Nanobody variants against the ribosomal silencing factor RsfS

Target, bacterial RsfS: MNNLDIAKAIGKAAQDKKASRLVIQDLRNRSDICDYQVVCSASSDRQTQAICSSIEEYLKKNLQVRPIAIEGKQTGHWILIDYGSVIVHVFLEEIRDYYALEDLWSDADLVHLED

Starting nanobody, numbered sequentially along the chain: QVQLQESGGGLVQAGESLRLSCAASGGTSDIYTMGWFRQAPGKEREFVASIVVNNGRTYAMDFVKGRFTISRDNSKNTLYLQMNSLKPEDTAVYYCAALQILLSSRRLKVEDYWGQGTQVTVSS

Folding the sequences together gives this model.
């Protein structure tokens, strides 16, 4: 299972719960932290939590992949899902704008979903 | 440790302007973003606007778009909020915030710093 397939599956599962501003950055030549970073957002903490659950369930069911760690799900303001070489961030919209994590690697290539 | 000090608040009439300042001191070289939040009496603190230090990209909430402008003077480590066409609903305590992000061996470490706030009161 390659990390691009994992990143795309995450994106699909996030879209199924109507995540906003979904971005997948290819960091393989930019960072030692991960190969791909997925960033998306939602307007409520319940929706961020639903997105996180959709990602977990979809990857478990379809790819048999489980996260190493999940942080922040209880509050739903900033959820970090660690899939090893793929890192996922699910934010409340305004928290995302303050953190601006995708700007850390603003020159990274973007992965586009076919749907 | 980053320390933030706001200034420039006060009492103004509707339609007037104010410029808020936030001076950052301490370990400021690692600040990634700076922003303004506000809290009106009896309401939760809400995001107003932010700026990414490295590239100057800004974000602002729709309710202030066109009226408020965020900017930063890199040489003075000072954040500004220019507030034009003020309305009574802009009355709040305005807080400066700074975010440090440290990248360490597959982990993001995030540190939030906040000022004590400056009161803005807009009368009709």
């Amino acid at each position: 299972m390659n990390n691009l397939d994992i990143a795309k599956a995450i994106g699909k599962a996030a879209q199924d719960k109507k995540a906003s501003r979904l971005v997948i950055q290819d960091l393989r030549n930019r960072s030692d932290i991960c190969d791909y970073q997925v960033v998306c957002s939602a307007s409520s903490d319940r929706q961020t939590q639903a997105i996180c659950s959709s990602i977990e369930e979809y990857l478990k069911k379809n790819l048999q992949v489980r996260p190493i760690a999940i942080e922040g799900k209880q509050t739903g303001h900033w959820i970090l899902i660690d899939y090893g070489s793929v890192i996922v961030h699910v934010f409340l919209e305004e928290i995302r704008d303050y953190y601006a994590l995708e700007d850390l690697w603003s020159d990274a290539d973007l992965v586009h979903l076919e749907d | 440790q980053v320390q933030l000090q706001e200034s420039g608040g006060g009492l103004v009439q509707a339609g007037e302007s104010l410029r808020l300042s936030c001076a950052a001191s301490g370990g400021t070289s690692d600040i990634y973003t700076m922003g303004w939040f506000r809290q009106a009496p009896g309401k939760e603190r809400e995001f107003v606007a932010s700026i990414v230090v490295n590239n100057g990209r800004t974000y602002a909430m729709d309710f202030v778009k066109g009226r408020f402008t965020i900017s930063r003077d890199n040489s003075k480590n000072t954040l500004y909020l220019q507030m034009n066409s003020l309305k009574p609903e802009d009355t709040a305590v305005y807080y400066c915030a700074a975010l440090q992000i440290l990248l360490s061996s597959r982990r993001l470490k995030v540190e939030d710093y906040w000022g004590q706030g400056t009161q803005v009161t807009v009368s009709s």

Nothing here was tested at the bench: all structures and effects on binding are computed predictions.

1. Does the binder attach better than the starting design, our first reference, after swapping threonine 33 to serine, valine 52 to isoleucine and alanine 98 to proline? Thr33 (CDR1) and Ala98 (CDR3) hydrogen-bond with target Tyr98, while Val52 (CDR2) grazes target Ala100 and Asp103. Prediction: No, it attaches far less well, and no reliable pose emerges. Proline cannot donate a backbone hydrogen bond, which may matter, but the three swaps cannot be judged separately.

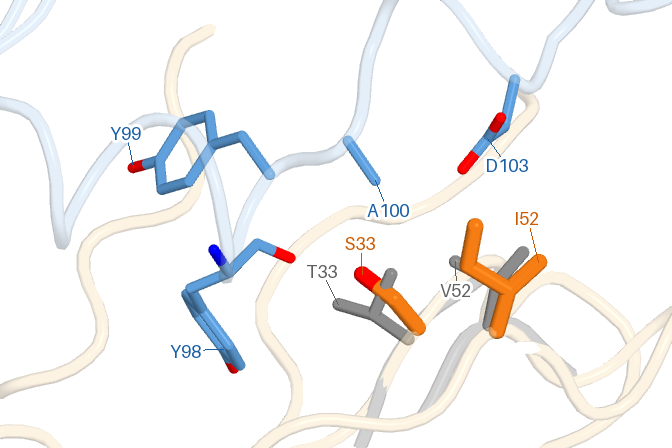
Threonine 33 to serine and valine 52 to isoleucine, overlaid on the earlier pose near target Tyr98, Tyr99, Ala100 and Asp103, with old side chains gray, new ones orange and target residues blue. Each close-up shows one of several predicted models, with close polar atoms joined by dashes; a bond that most other predictions lack is treated as absent in the text.

2. Is the interaction likely to be reinforced by leucine 99 to glutamate? This CDR3 leucine rests against target Tyr98 and Tyr99, and its backbone hydrogen-bonds to Tyr98. Prediction: No, it is likely severely undermined. The binder has no dependable placement, probably because burying a charge against two aromatic rings is costly.

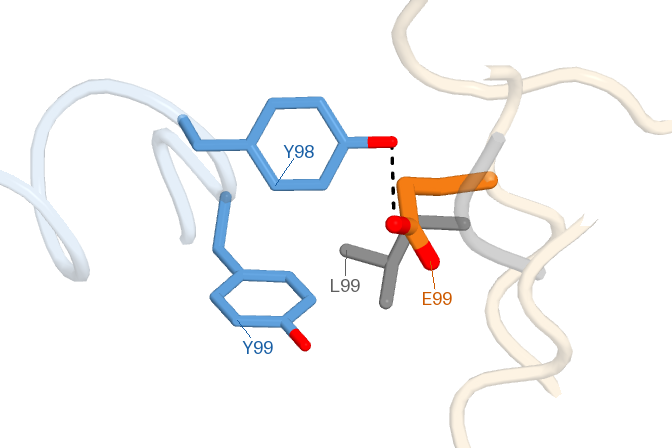
Leucine 99 to glutamate, with target Tyr98 and Tyr99.

3. Do glycine 56 to glutamate, serine 105 to arginine and valine 110 to proline together impair binding? Only Val110, in CDR3, has steady contacts, with target Trp78 and Tyr99. Prediction: Yes, binding is impaired. Pro110 keeps Trp78 but loses Tyr99, and binder Leu103 leaves target Trp105. New contacts elsewhere, including a salt bridge from binder Arg107 to target Glu71, apparently fail to compensate. No single swap can be blamed.

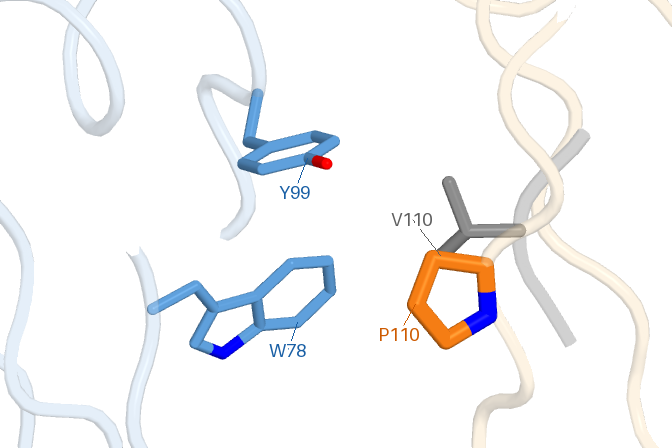
Valine 110 to proline, with target Trp78 and Tyr99.

4. Does the binder attach better after lysine 109 to arginine? This CDR3 lysine makes no lasting contact with the target. Prediction: No, about as before, so the reference stays. Arginine also finds no partner and preserves the charge, which may explain the tolerance despite some reshuffled contacts elsewhere.

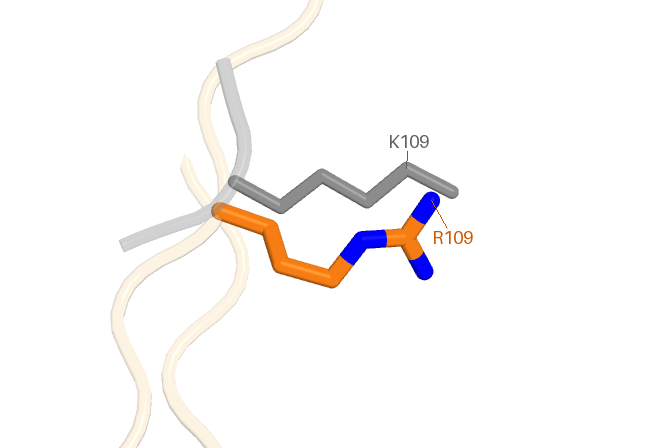
Lysine 109 to arginine, with no target residue near enough to draw.

5. Is the interaction likely to be reinforced by aspartate 112 to isoleucine? Asp112, in CDR3, only brushes target Tyr98 and Tyr99. Prediction: No, it is likely greatly undermined, with no trustworthy pose. Such light contacts do not explain the loss; perhaps the aspartate helps shape the loop.

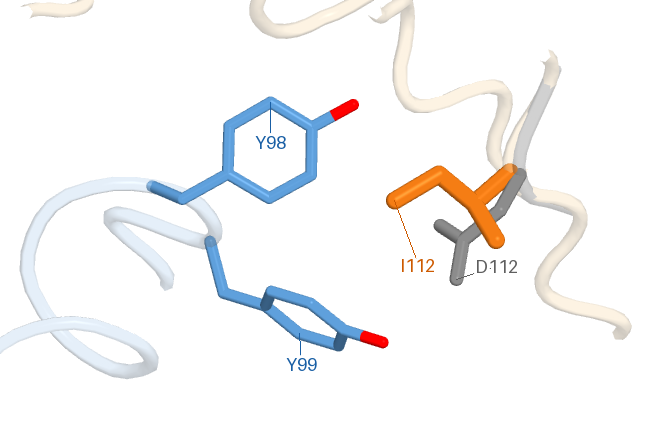
Aspartate 112 to isoleucine, overlaid on the earlier pose beside target Tyr98 and Tyr99.

6. Does tyrosine 59 to aspartate impair binding? This CDR2 tyrosine lies against target Asp97 and Ala100 and hydrogen-bonds to target Asp103. Prediction: Yes, binding is impaired. Asp59 touches only Asp97, placing two negative charges together, and binder Phe47 and Ser50 lose their hold on that residue. Repulsion and the missing hydrogen bonds probably both contribute.

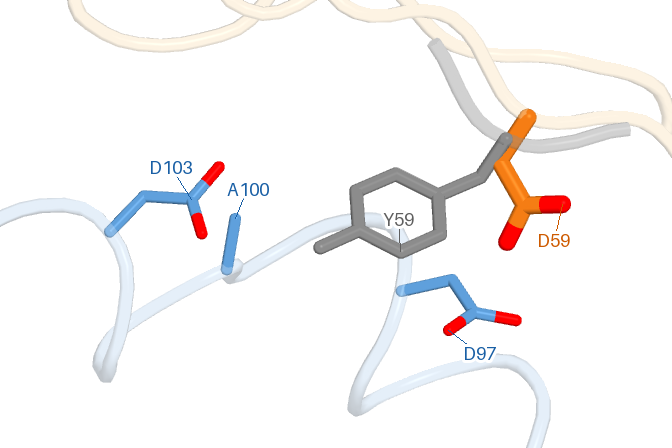
Tyrosine 59 to aspartate, with target Asp97, Ala100 and Asp103.

7. Does the binder attach better after leucine 102 to isoleucine? Leu102 sits in CDR3 without a steady target partner. Prediction: No, much as before, and the swap is dropped. Isoleucine stays clear of the target too. The salt bridge from binder Arg107 to target Asp82 disappears, suggesting that it is dispensable.

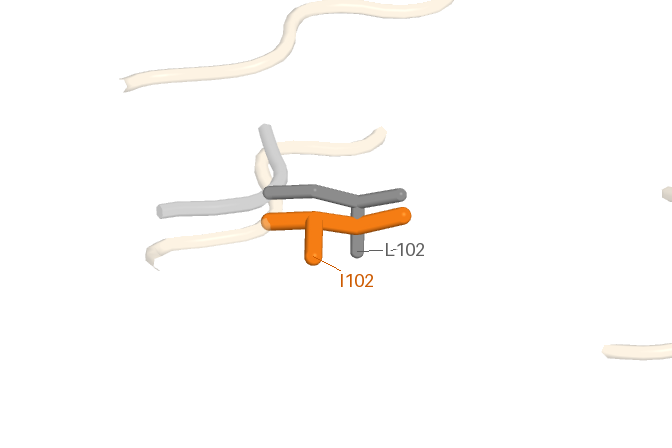
Leucine 102 to isoleucine, with no target residue within drawing range.

8. Is the interaction likely to be reinforced by serine 105 to glycine, lysine 109 to arginine and valine 110 to threonine? Of these CDR3 residues, only Val110 engages the target, at Trp78 and Tyr99. Prediction: Yes, likely reinforced, and this variant becomes the reference. Thr110, similar in shape to valine but more polar, keeps both contacts, while Gly105 and Arg109 make none. The contacts do not explain the gain. Arg109 alone changed little, and the other two swaps are not isolated.

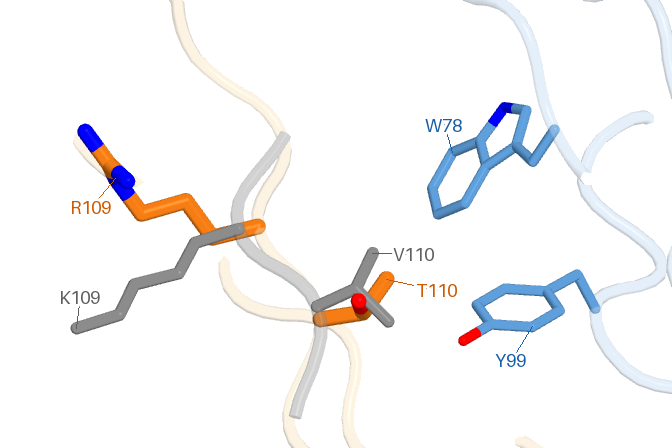
Valine 110 to threonine and lysine 109 to arginine, with target Trp78 and Tyr99.

9. Does alanine 98 to leucine impair binding? In the current reference, this CDR3 alanine only just reaches target Tyr98. Prediction: Yes, binding is impaired. Leu98 makes a backbone hydrogen bond to Tyr98, but binder Leu103 loses target Ile33. The bulkier side chain may nudge the loop out of position.

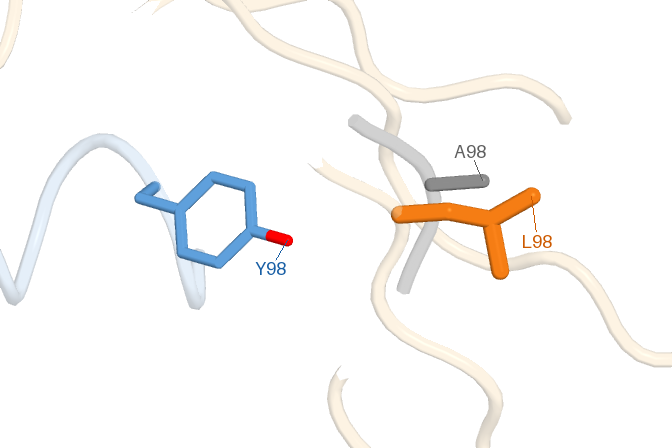
Alanine 98 to leucine, with target Tyr98.

10. Does the binder attach better after asparagine 55 to histidine? Asn55, in CDR2, skims target Asp103. Prediction: No, about as before, so asparagine stays. The histidine ring settles against Asp103, but an extra contact at this apparently peripheral spot seems worth little.

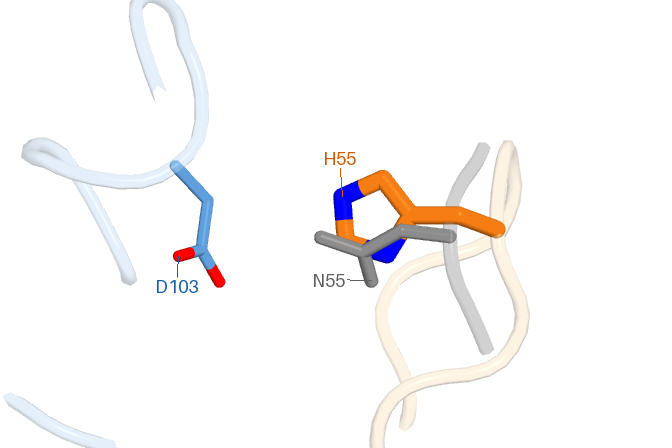
Asparagine 55 to histidine, with target Asp103.

11. Is the interaction likely to be reinforced by leucine 99 to valine? Leu99 contacts target Tyr98 and Tyr99, with a backbone hydrogen bond to the former. Prediction: Yes, likely reinforced, making this the new reference. Valine loses the hydrogen bond but keeps both rings, while binder Asp112 closes on target Tyr99 and binder Tyr59 regains target Ala100. Unlike glutamate, valine remains nonpolar, and its smaller size may allow a snugger fit.

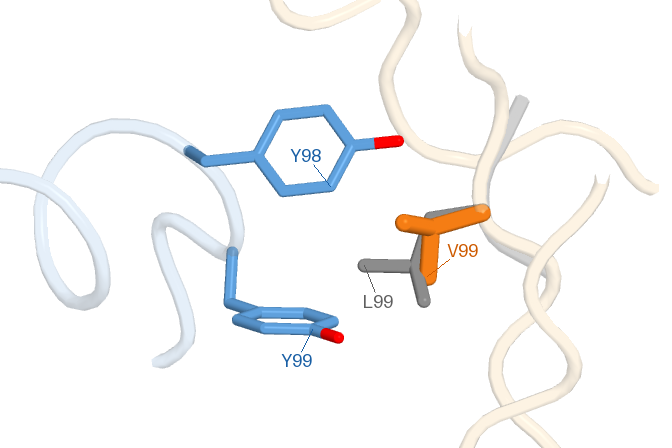
Leucine 99 to valine, with target Tyr98 and Tyr99.

12. Does leucine 103 to isoleucine impair binding? This CDR3 leucine leans on target Ile33. Prediction: No, binding is left intact, though the swap is not kept. Isoleucine makes the same nonpolar contact, which seems sufficient even though binder Arg107 loses its salt bridge to target Asp82.

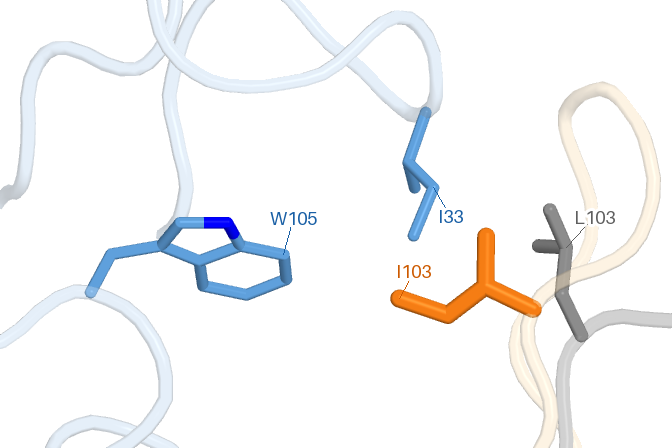
Leucine 103 to isoleucine, with target Ile33 and Trp105.

13. Does the binder attach better after valine 52 to arginine? Val52, in CDR2, lightly touches target Ala100 and Asp103. Prediction: No, it attaches far less well. Arginine merely grazes Asp103, forming no salt bridge. Binder Tyr32 loses Asp103 and binder Phe47 loses target Asp97, despite gains elsewhere. The site may be too cramped for a long, charged side chain.

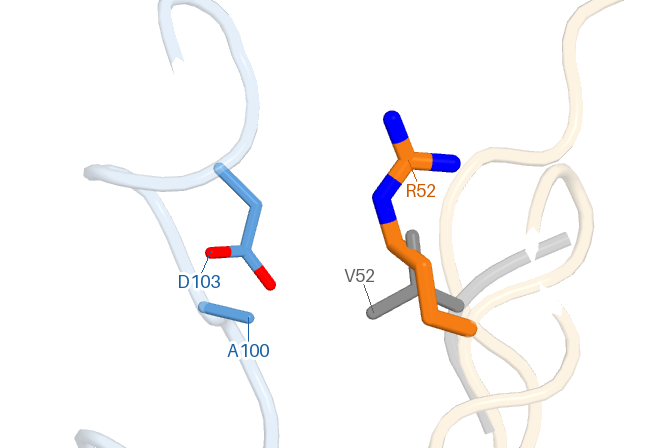
Valine 52 to arginine, with target Ala100 and Asp103.

14. Is the interaction likely to be reinforced by methionine 34 to isoleucine, arginine 57 to lysine and alanine 97 to tryptophan? Met34 (CDR1) brushes target Tyr98, Ala97 (CDR3) sits against it, and Arg57 (CDR2) forms a salt bridge with target Asp103. Prediction: No, it is likely heavily undermined. Lys57 keeps the bridge, Ile34 loses contact, and Trp97 touches target Tyr98 and Tyr99. Binder Thr33 and Ser50 lose their hydrogen bonds to the target backbone. Crowding by tryptophan is plausible, but this variant cannot isolate it.

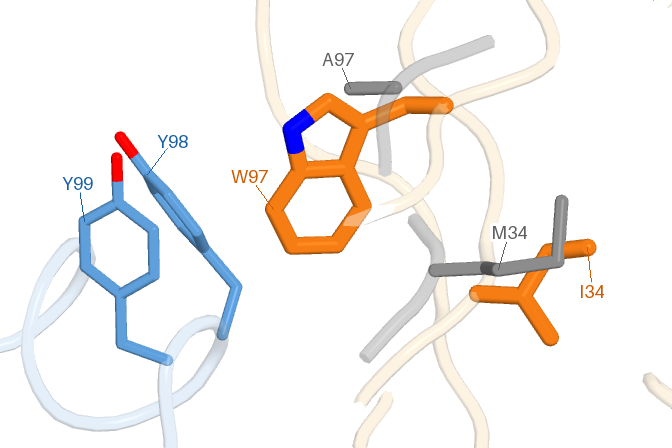
Alanine 97 to tryptophan and methionine 34 to isoleucine, with target Tyr98 and Tyr99.

15. Does leucine 103 to phenylalanine impair binding? The leucine's partner is target Ile33. Prediction: No, binding stays about level, and leucine is retained. The ring reaches target Trp105 as well as Ile33, without evident benefit. This patch seems to accept nonpolar side chains of several shapes.

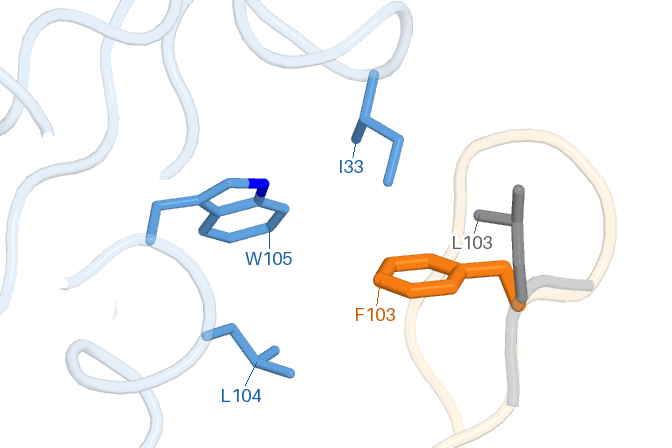
Leucine 103 to phenylalanine, with target Ile33, Leu104 and Trp105.

16. Does the binder attach better after tyrosine 32 to methionine, threonine 33 to glycine and leucine 103 to isoleucine? In CDR1, Tyr32 hydrogen-bonds to the backbone of target Ala100 and Leu104 and also touches target Asp103, while Thr33 bonds to the backbone of target Tyr98. Binder Leu103 contacts target Ile33. Prediction: No, it attaches less well. Met32 still touches Asp103 and Leu104, but both CDR1 positions lose their hydrogen bonds. Since Ile103 alone made little difference, the CDR1 pair is the likelier cause.

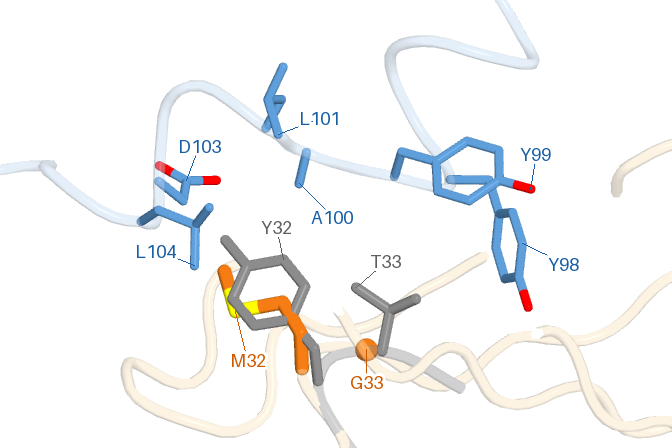
Tyrosine 32 to methionine and threonine 33 to glycine, with target Tyr98, Tyr99, Ala100, Leu101, Asp103 and Leu104.

17. Is the interaction likely to be reinforced by tyrosine 32 to histidine? Tyr32 lies against target Ala100, Asp103 and Leu104, hydrogen-bonding to the backbone of Ala100 and Leu104. Prediction: Yes, likely reinforced, and the swap is carried forward. His32 bonds to the backbone of target Tyr99 and Ala100 while still touching Asp103 and Leu104, and binder Asn55 gains a hydrogen bond to Asp103. The shorter ring may suit this backbone better, and it offers the polar atoms that methionine lacks.

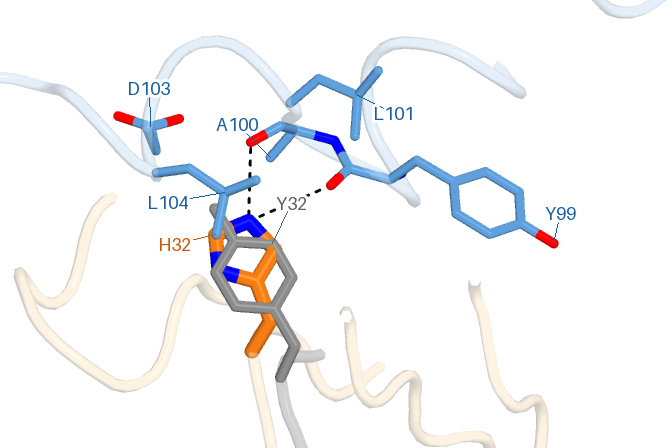
Tyrosine 32 to histidine, with target Tyr99, Ala100, Leu101, Asp103 and Leu104.

The best design overall combines His32, Val99, Gly105, Arg109 and Thr110. It has a confidently modelled interface and is predicted to bind far better than the start.

Final sequence: QVQLQESGGGLVQAGESLRLSCAASGGTSDIHTMGWFRQAPGKEREFVASIVVNNGRTYAMDFVKGRFTISRDNSKNTLYLQMNSLKPEDTAVYYCAAVQILLSGRRLRTEDYWGQGTQVTVSS

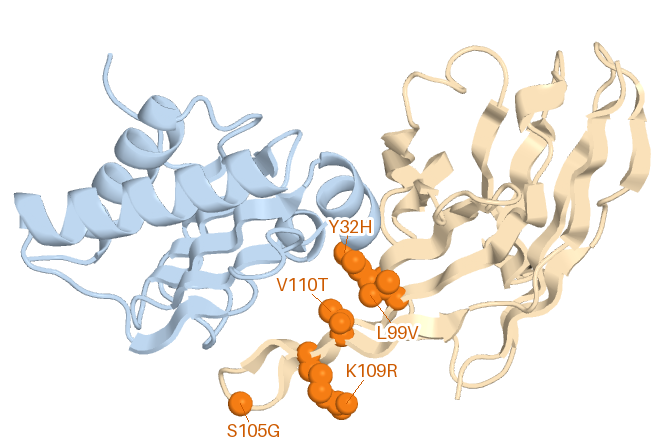
The whole final complex, with the target pale blue, the binder pale orange and side chains that differ from the start shown as orange spheres.

What does this target want from a binder? The predictions favor a close fit around target Tyr98 and Tyr99. Binder Phe37 and Phe47 in the framework, small alanines at 97 and 98, and a compact nonpolar Val99 enclose Tyr98, while Thr110 and Asp112 meet Tyr99. Binder His32, Thr33 and Ser50 supply hydrogen bonds to the neighbouring target backbone.

The target's acidic Asp97 and Asp103 appear to suit hydrogen-bond donors and a well-placed positive charge, provided by binder Asn55, Arg57 and Tyr59. Target Ile33 and Trp105 accept a nonpolar side chain at binder position 103, where leucine, isoleucine and phenylalanine fare alike.

The predictions argue against negative charge at binder positions 59 and 99, arginine at 52, leucine at 98 and isoleucine at 112. They also caution against stripping CDR1 of its hydrogen bonds. Preserving the fit around the two target tyrosines appears to matter more than adding contacts at the rim.